User: What surface does this nanobody cover on its target, the archaeal sulfurtransferase complex subunit TusB?

Target: MSTLFVIGRPLETETVLATMEGLVAKGEEVHVIFVQGGVVNAADEKLMRRMSFASSLSCLDADAEVIDGVKRVDYLGWVRLIEECEKMVSWT

Starting nanobody: QVQLVESGGGLVQAGGSLRLSCAASGYTSSIYQMGWFRQAPGKEREGVAAMFFGIDLILYADSVKGRFTISRDKGKNTVYLQMDSLKPEDTATYYCAAVLVNRGGRPSVQWGQGTQVTVSS

Predicted structure:
Amino acid sequence: MSTLFVIGRPLETETVLATMEGLVAKGEEVHVIFVQGGVVNAADEKLMRRMSFASSLSCLDADAEVIDGVKRVDYLGWVRLIEECEKMVSWT
Amino acid sequence: QVQLVESGGGLVQAGGSLRLSCAASGYTSSIYQMGWFRQAPGKEREGVAAMFFGIDLILYADSVKGRFTISRDKGKNTVYLQMDSLKPEDTATYYCAAVLVNRGGRPSVQWGQGTQVTVSS
């Protein structure tokens, strides 16, 4: 029903995006959190628009400059996302 | 399931140190991350420090950077929080938490019962 993707590096391939889109096409919710080296994705305007299919986009960096629509979260915010999702997948 | 047992809390003078321990037992191979939260009376619970086992990441709250250190005991599922240069504003109940991910990818969060840290001026 809902899957949290933990993205720890730059998204440079269509494979992960196609997987997310496939879940949405099945009527599942996709939530994404960018961590570590993955926080660069949250500042990429073209990529964030490409990912507008996601139910939420979050960045684990309180000081990061992020595209509008991406929520900065702290450790508690990440734990809350984890508690709200039925599955968690890491791409790190 | 995983059981978490905190220890090491107590009363200490400002400028002092304490070391908290959180020992995990049970089905510990599912642990993705362990960390520390704290809650002072009348305040929201806040994250203090986290160590991620599934990815190589350590986090600290800005208010504790340089003073607190999270570490792990190799060969055991125990994390420690070394708290140096303690201030009265560090007074809180400190909770250990573990994020678990089972074989089916289902996450859950297990909380400890908490240990009191009191820093007197």

Model: It covers a largely hydrophobic helix face running from target Y75 to E83, the neighbouring strand around M88, and loop residues Q36, L60 and T92. Numbering is sequential along each chain, not an antibody scheme. Every structure here is computed, and outcomes reflect predicted interface scores rather than measured affinities.

User: What does I55->L do in the nanobody's CDR2?

Model: Predicted binding is much stronger. Isoleucine rests against target Q36 and T92; leucine keeps T92 and forms a backbone hydrogen bond with Q36, while binder F52 reaches target L60. Moving the branch away from the backbone may let the loop settle better. This becomes the parent sequence.

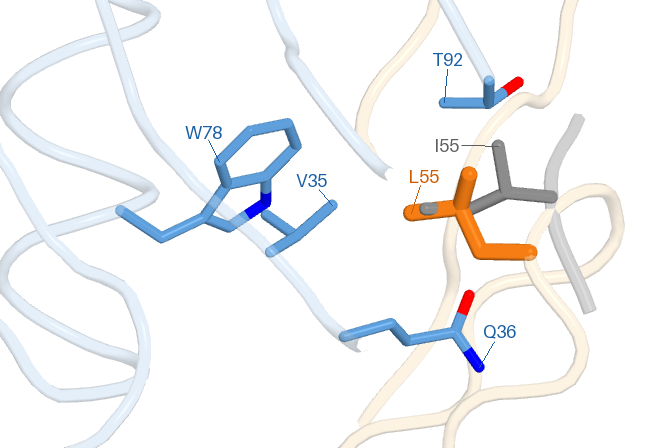
I55->L beside target V35, Q36, W78 and T92, with the old side chain gray, the new one orange and target residues blue. The close-ups each come from a single predicted structure, whose polar contacts are dashed; the description keeps to bonds found in a majority of the models.

User: And G105->L, in CDR3?

Model: The modelled interaction gets weaker. Glycine shares a backbone hydrogen bond with target M88, whereas leucine only grazes target E86. Binder R106 picks up target E83 and E86, evidently without compensating. The parent sequence stays.

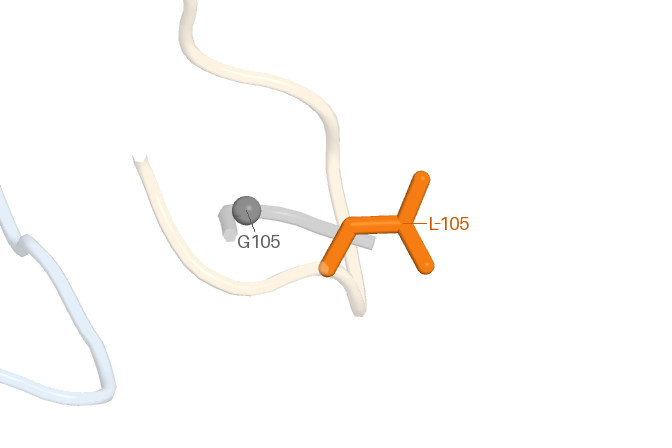
G105->L, with the old binder overlaid on the new pose and no target residue near enough to draw.

User: What about an aromatic ring there, G105->Y?

Model: It is predicted to bind much worse. The bond to target M88 goes again, and tyrosine merely brushes E86. The loop may depend on glycine's small size or backbone freedom.

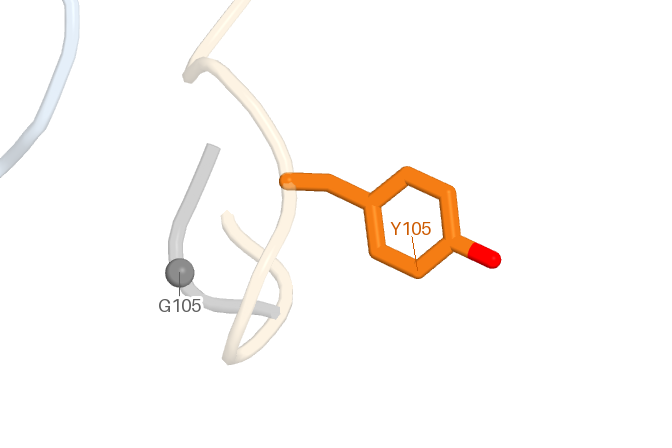
G105->Y, with the old binder superimposed on the new pose and no target residue in range.

User: How does L55->I/G104->S/P107->I fare?

Model: This mutant is far inferior by the score. Binder 55 loses its hydrogen bond to target Q36, and 104 stays at the fringe of K87. I107 keeps proline's contacts with target I82, C85, K87 and M88 and adds a backbone bond to E86. Undoing the helpful leucine is a plausible cause, though the changes come together.

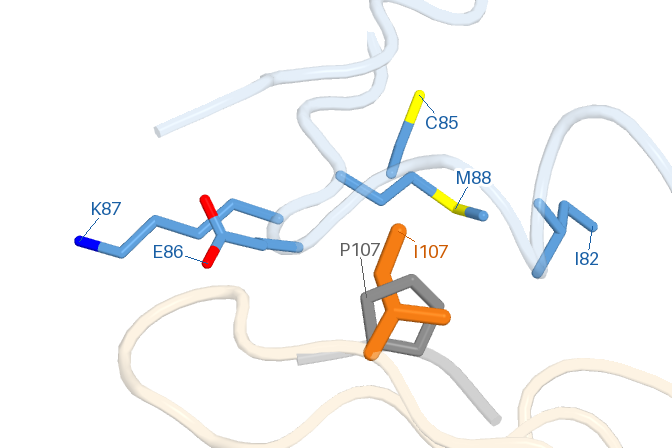
P107->I among target I82, C85, E86, K87 and M88.

User: And G104->S alone?

Model: Predicted binding is essentially unchanged, so the parent sequence stays. Both residues hardly reach target K87, which suggests the previous loss comes from the other changes.

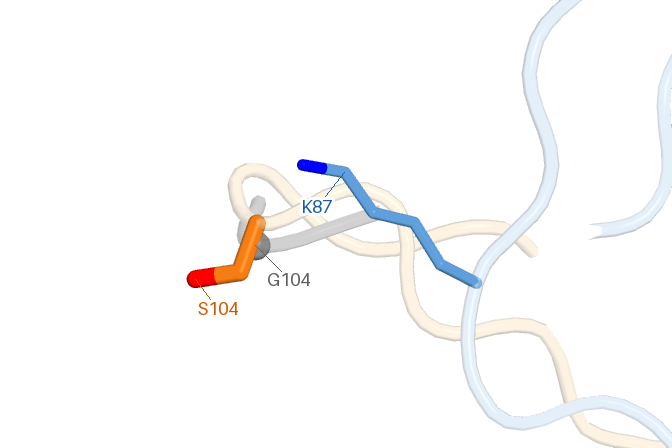
G104->S near target K87.

User: What happens with G35->H/D56->I/G104->D?

Model: The modelled interaction gets far weaker. In the parent sequence, binder G35 and D56 make backbone hydrogen bonds with target Y75 and Q36, respectively. The mutant cannot be placed reliably, so histidine crowding Y75 is only a guess.

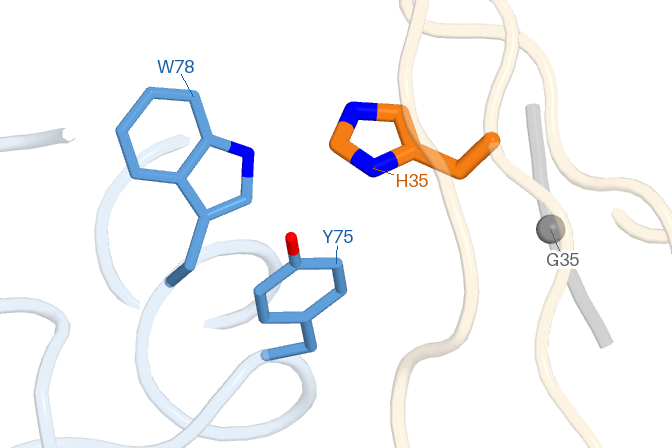
G35->H beside target Y75 and W78.

User: How about Y32->F/Q33->F/F52->H, across CDR1 and CDR2?

Model: Together they are predicted to diminish binding sharply, and the pose is uncertain. The changes remove the groups through which binder Y32 hydrogen-bonds to target S90, and Q33 to Y75 and W78. They also put a more polar ring where F52 meets target L60 and W78. No single change can be blamed.

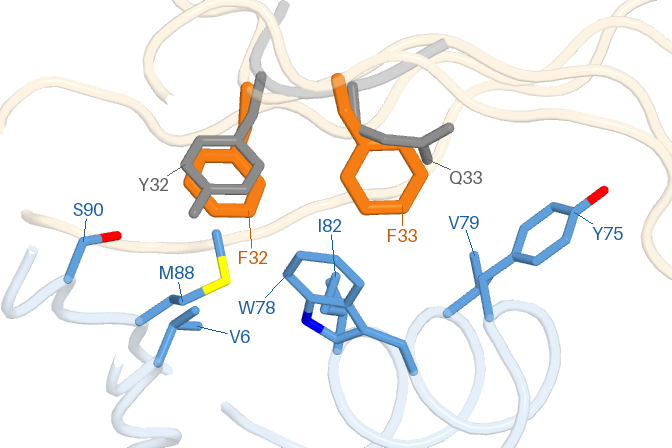
Y32->F/Q33->F with target residues including Y75, W78, M88 and S90.

User: What does G35->I do in CDR1?

Model: Predicted binding is much weaker. The backbone bond to target Y75 disappears, and isoleucine only skims W78 and V79. Binder Q33 loses Y75 and F52 loses L60, although L59 gains Y75. There seems to be little room for a side chain here.

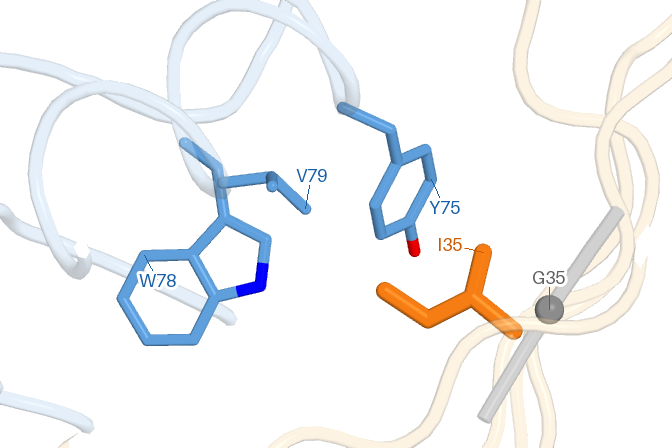
G35->I near target Y75, W78 and V79.

User: And A50->L, in CDR2?

Model: The mutant is predicted to bind far worse. Leucine touches target Y75 as alanine does, but that tyrosine trades binder Q33 and G35 for L59 and Y60. The extra bulk probably displaces it from its hydrogen-bonding partners.

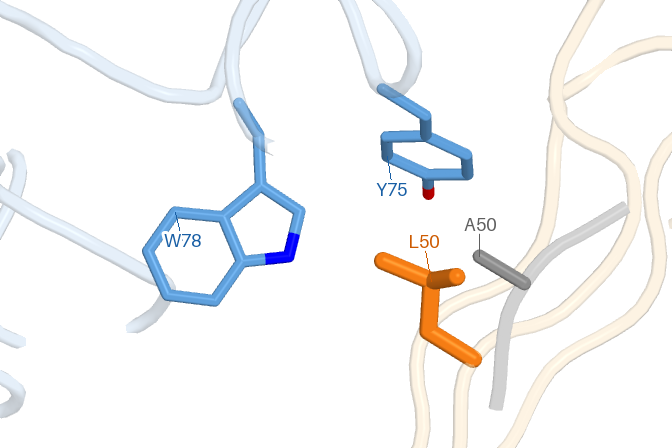
A50->L beside target Y75 and W78.

User: What about G105->V?

Model: It is far inferior by the score. Valine loses the bond to target M88 and scarcely meets E86. Binder R106 gains target E83 and E86, but P107 comes away from I82 and M88, suggesting that the disturbance spreads along the loop.

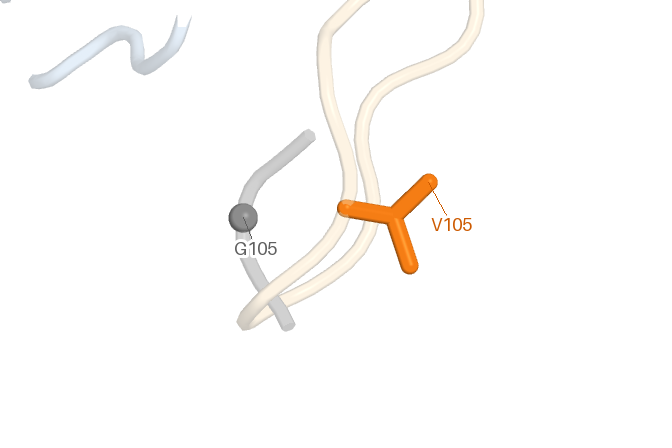
G105->V, with the old binder overlaid on the new pose and no target residue close enough to show.

User: How does D56->E, in CDR2, compare?

Model: The modelled interaction gets much weaker. Glutamate keeps both the negative charge and the backbone hydrogen bond with target Q36, so the contacts do not explain the loss.

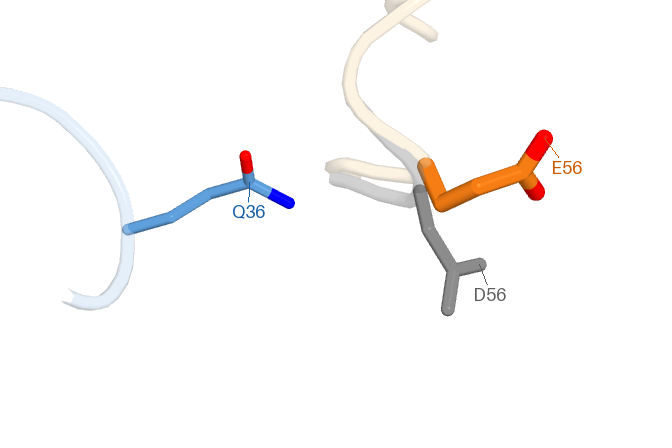
D56->E beside target Q36.

User: And V109->R, in CDR3?

Model: Predicted binding is far weaker, with no dependable pose. Valine lies against target V79, I82 and E83. Arginine could in principle pair with E83, but a long, charged side chain probably suits this mostly nonpolar patch poorly.

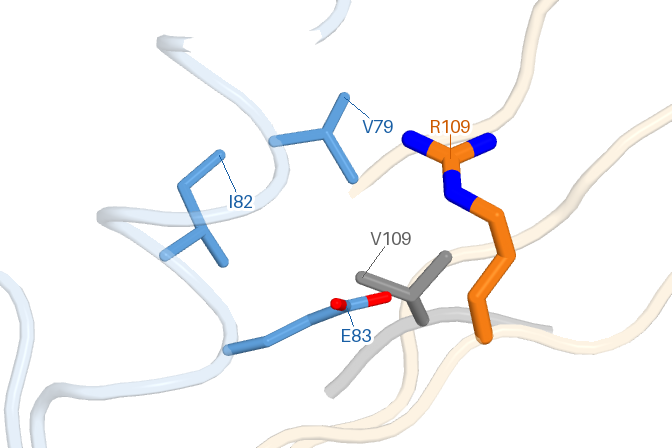
V109->R with target V79, I82 and E83.

User: What comes of S29->D/F53->Y/P107->V?

Model: The combination is predicted to boost binding and becomes the parent sequence. Binder 29 and 53 have no consistent target contact before or after. V107 keeps target I82, K87 and M88, drops C85, and bonds to the E86 backbone, using an amide hydrogen that proline lacks. Binder W111 gains target V79 and E83, while D56 loses its bond to Q36. Valine's contribution is not isolated, and I107 makes the same E86 bond in an unfavourable mutant.

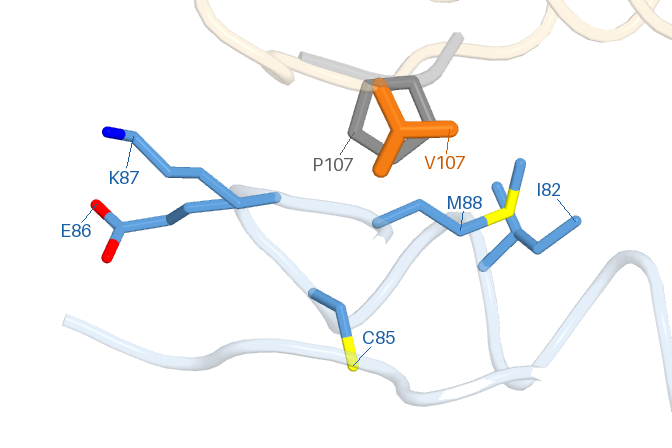
P107->V among target I82, C85, E86, K87 and M88.

User: What does G105->L do in this background?

Model: It is again predicted to bind worse. This time the backbone bond to target M88 survives, while binder F52 loses target L60. Losing the M88 bond therefore cannot be the whole reason for glycine's advantage.

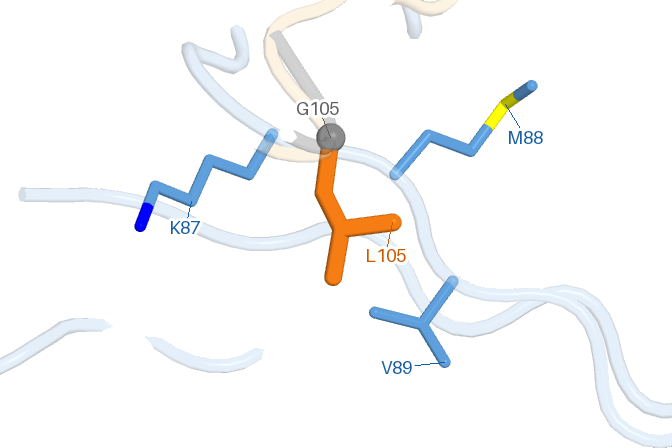
G105->L beside target K87, M88 and V89.

User: And Q33->D, in CDR1?

Model: The modelled interaction gets stronger, and the change is carried forward. Here glutamine touches and hydrogen-bonds to target Y75; aspartate bonds to both Y75 and W78 and leans against W78. Its short carboxylate seems well placed to accept from the tyrosine hydroxyl and indole NH. Binder F52 gains target Y75 and V107 gains side contact with E86, while L57 leaves Q36.

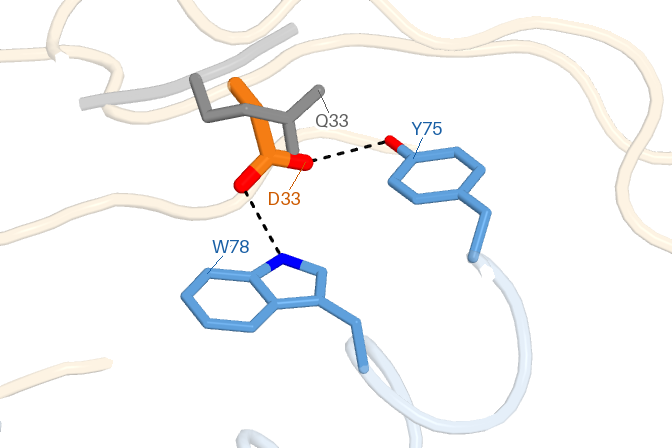
Q33->D with target Y75 and W78.

User: What about G104->I?

Model: By the score it is about level, so glycine stays. Isoleucine turns a marginal contact with target K87 into a backbone hydrogen bond, and binder L57 replaces L55 against target Q36. An added bond need not bring a net gain.

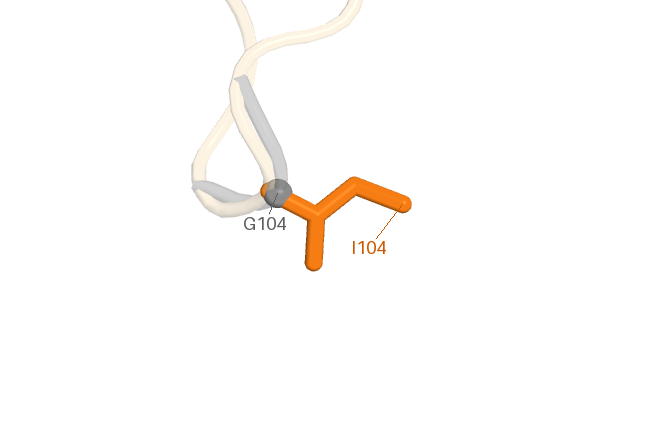
G104->I, with no target residue near enough to draw.

User: How does Y32->R fare?

Model: It is predicted to diminish binding greatly. Tyrosine lies against target W78 and M88, whereas arginine finds no lasting partner, and binder D33 no longer rests against W78. A flat ring probably covers this hydrophobic spot better than a flexible, charged chain.

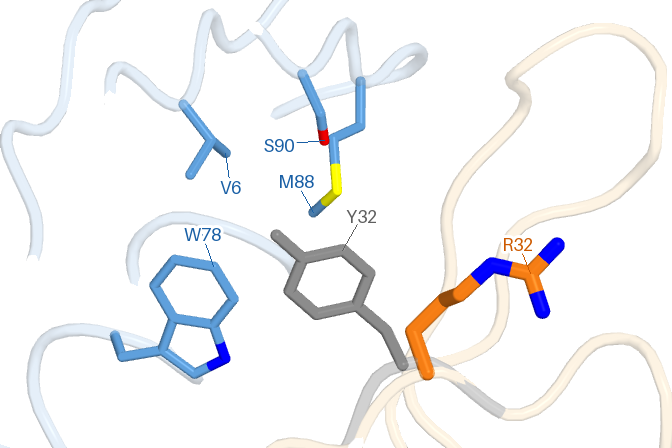
Y32->R near target V6, W78, M88 and S90.

User: And A50->Y/F52->W/G105->M?

Model: Predicted binding is much weaker. Binder Y50 extends from target Y75 to V79 and W78, hydrogen-bonding to the latter. W52 trades target Y75 for V35, and M105 retains the M88 bond. However, binder D33 and G35 lose their bonds to Y75. This resembles A50->L and suggests crowding, though the other changes may contribute.

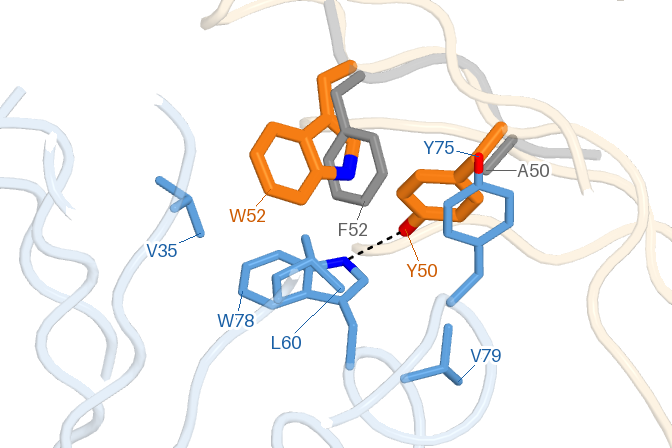
A50->Y/F52->W among target V35, L60, Y75, W78 and V79.

User: Which design comes out best overall?

Model: The one carrying S29->D/Q33->D/F53->Y/I55->L/P107->V. It is far superior to the start by the score, and its modelled interface is confident.

Its sequence is: QVQLVESGGGLVQAGGSLRLSCAASGYTDSIYDMGWFRQAPGKEREGVAAMFYGLDLILYADSVKGRFTISRDKGKNTVYLQMDSLKPEDTATYYCAAVLVNRGGRVSVQWGQGTQVTVSS

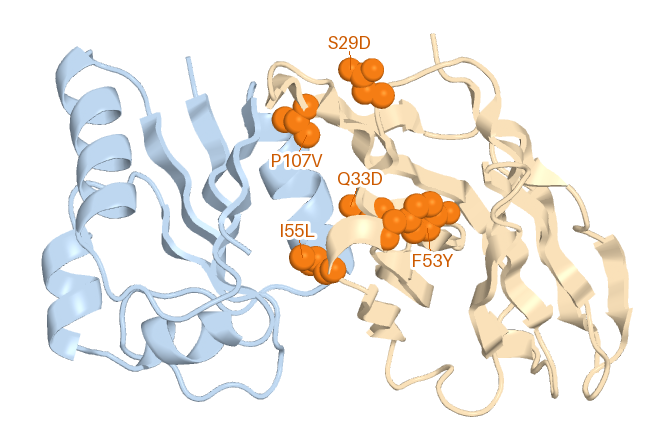
The final complex, with the target pale blue, the binder pale orange and side chains that differ from the start as orange spheres.

User: What does this target want from a binder?

Model: Around target Y75 and W78, the predictions favor a short hydrogen-bond acceptor at binder 33, small residues at 35 and 50, and an aromatic ring at 32, with F37 and F52 completing the cover. Beside target Q36 and T92, they favor leucine over isoleucine at binder 55, and aspartate over glutamate at 56.

Along target V79 to M88, the favored design uses compact valines at binder 99, 101, 107 and 109, plus W111, with G105 and V107 pairing with the target backbone. Binder 104 tolerates serine or isoleucine. The predictions argue against bulk at 35 or 50, replacing G105, and arginine at 32 or 109.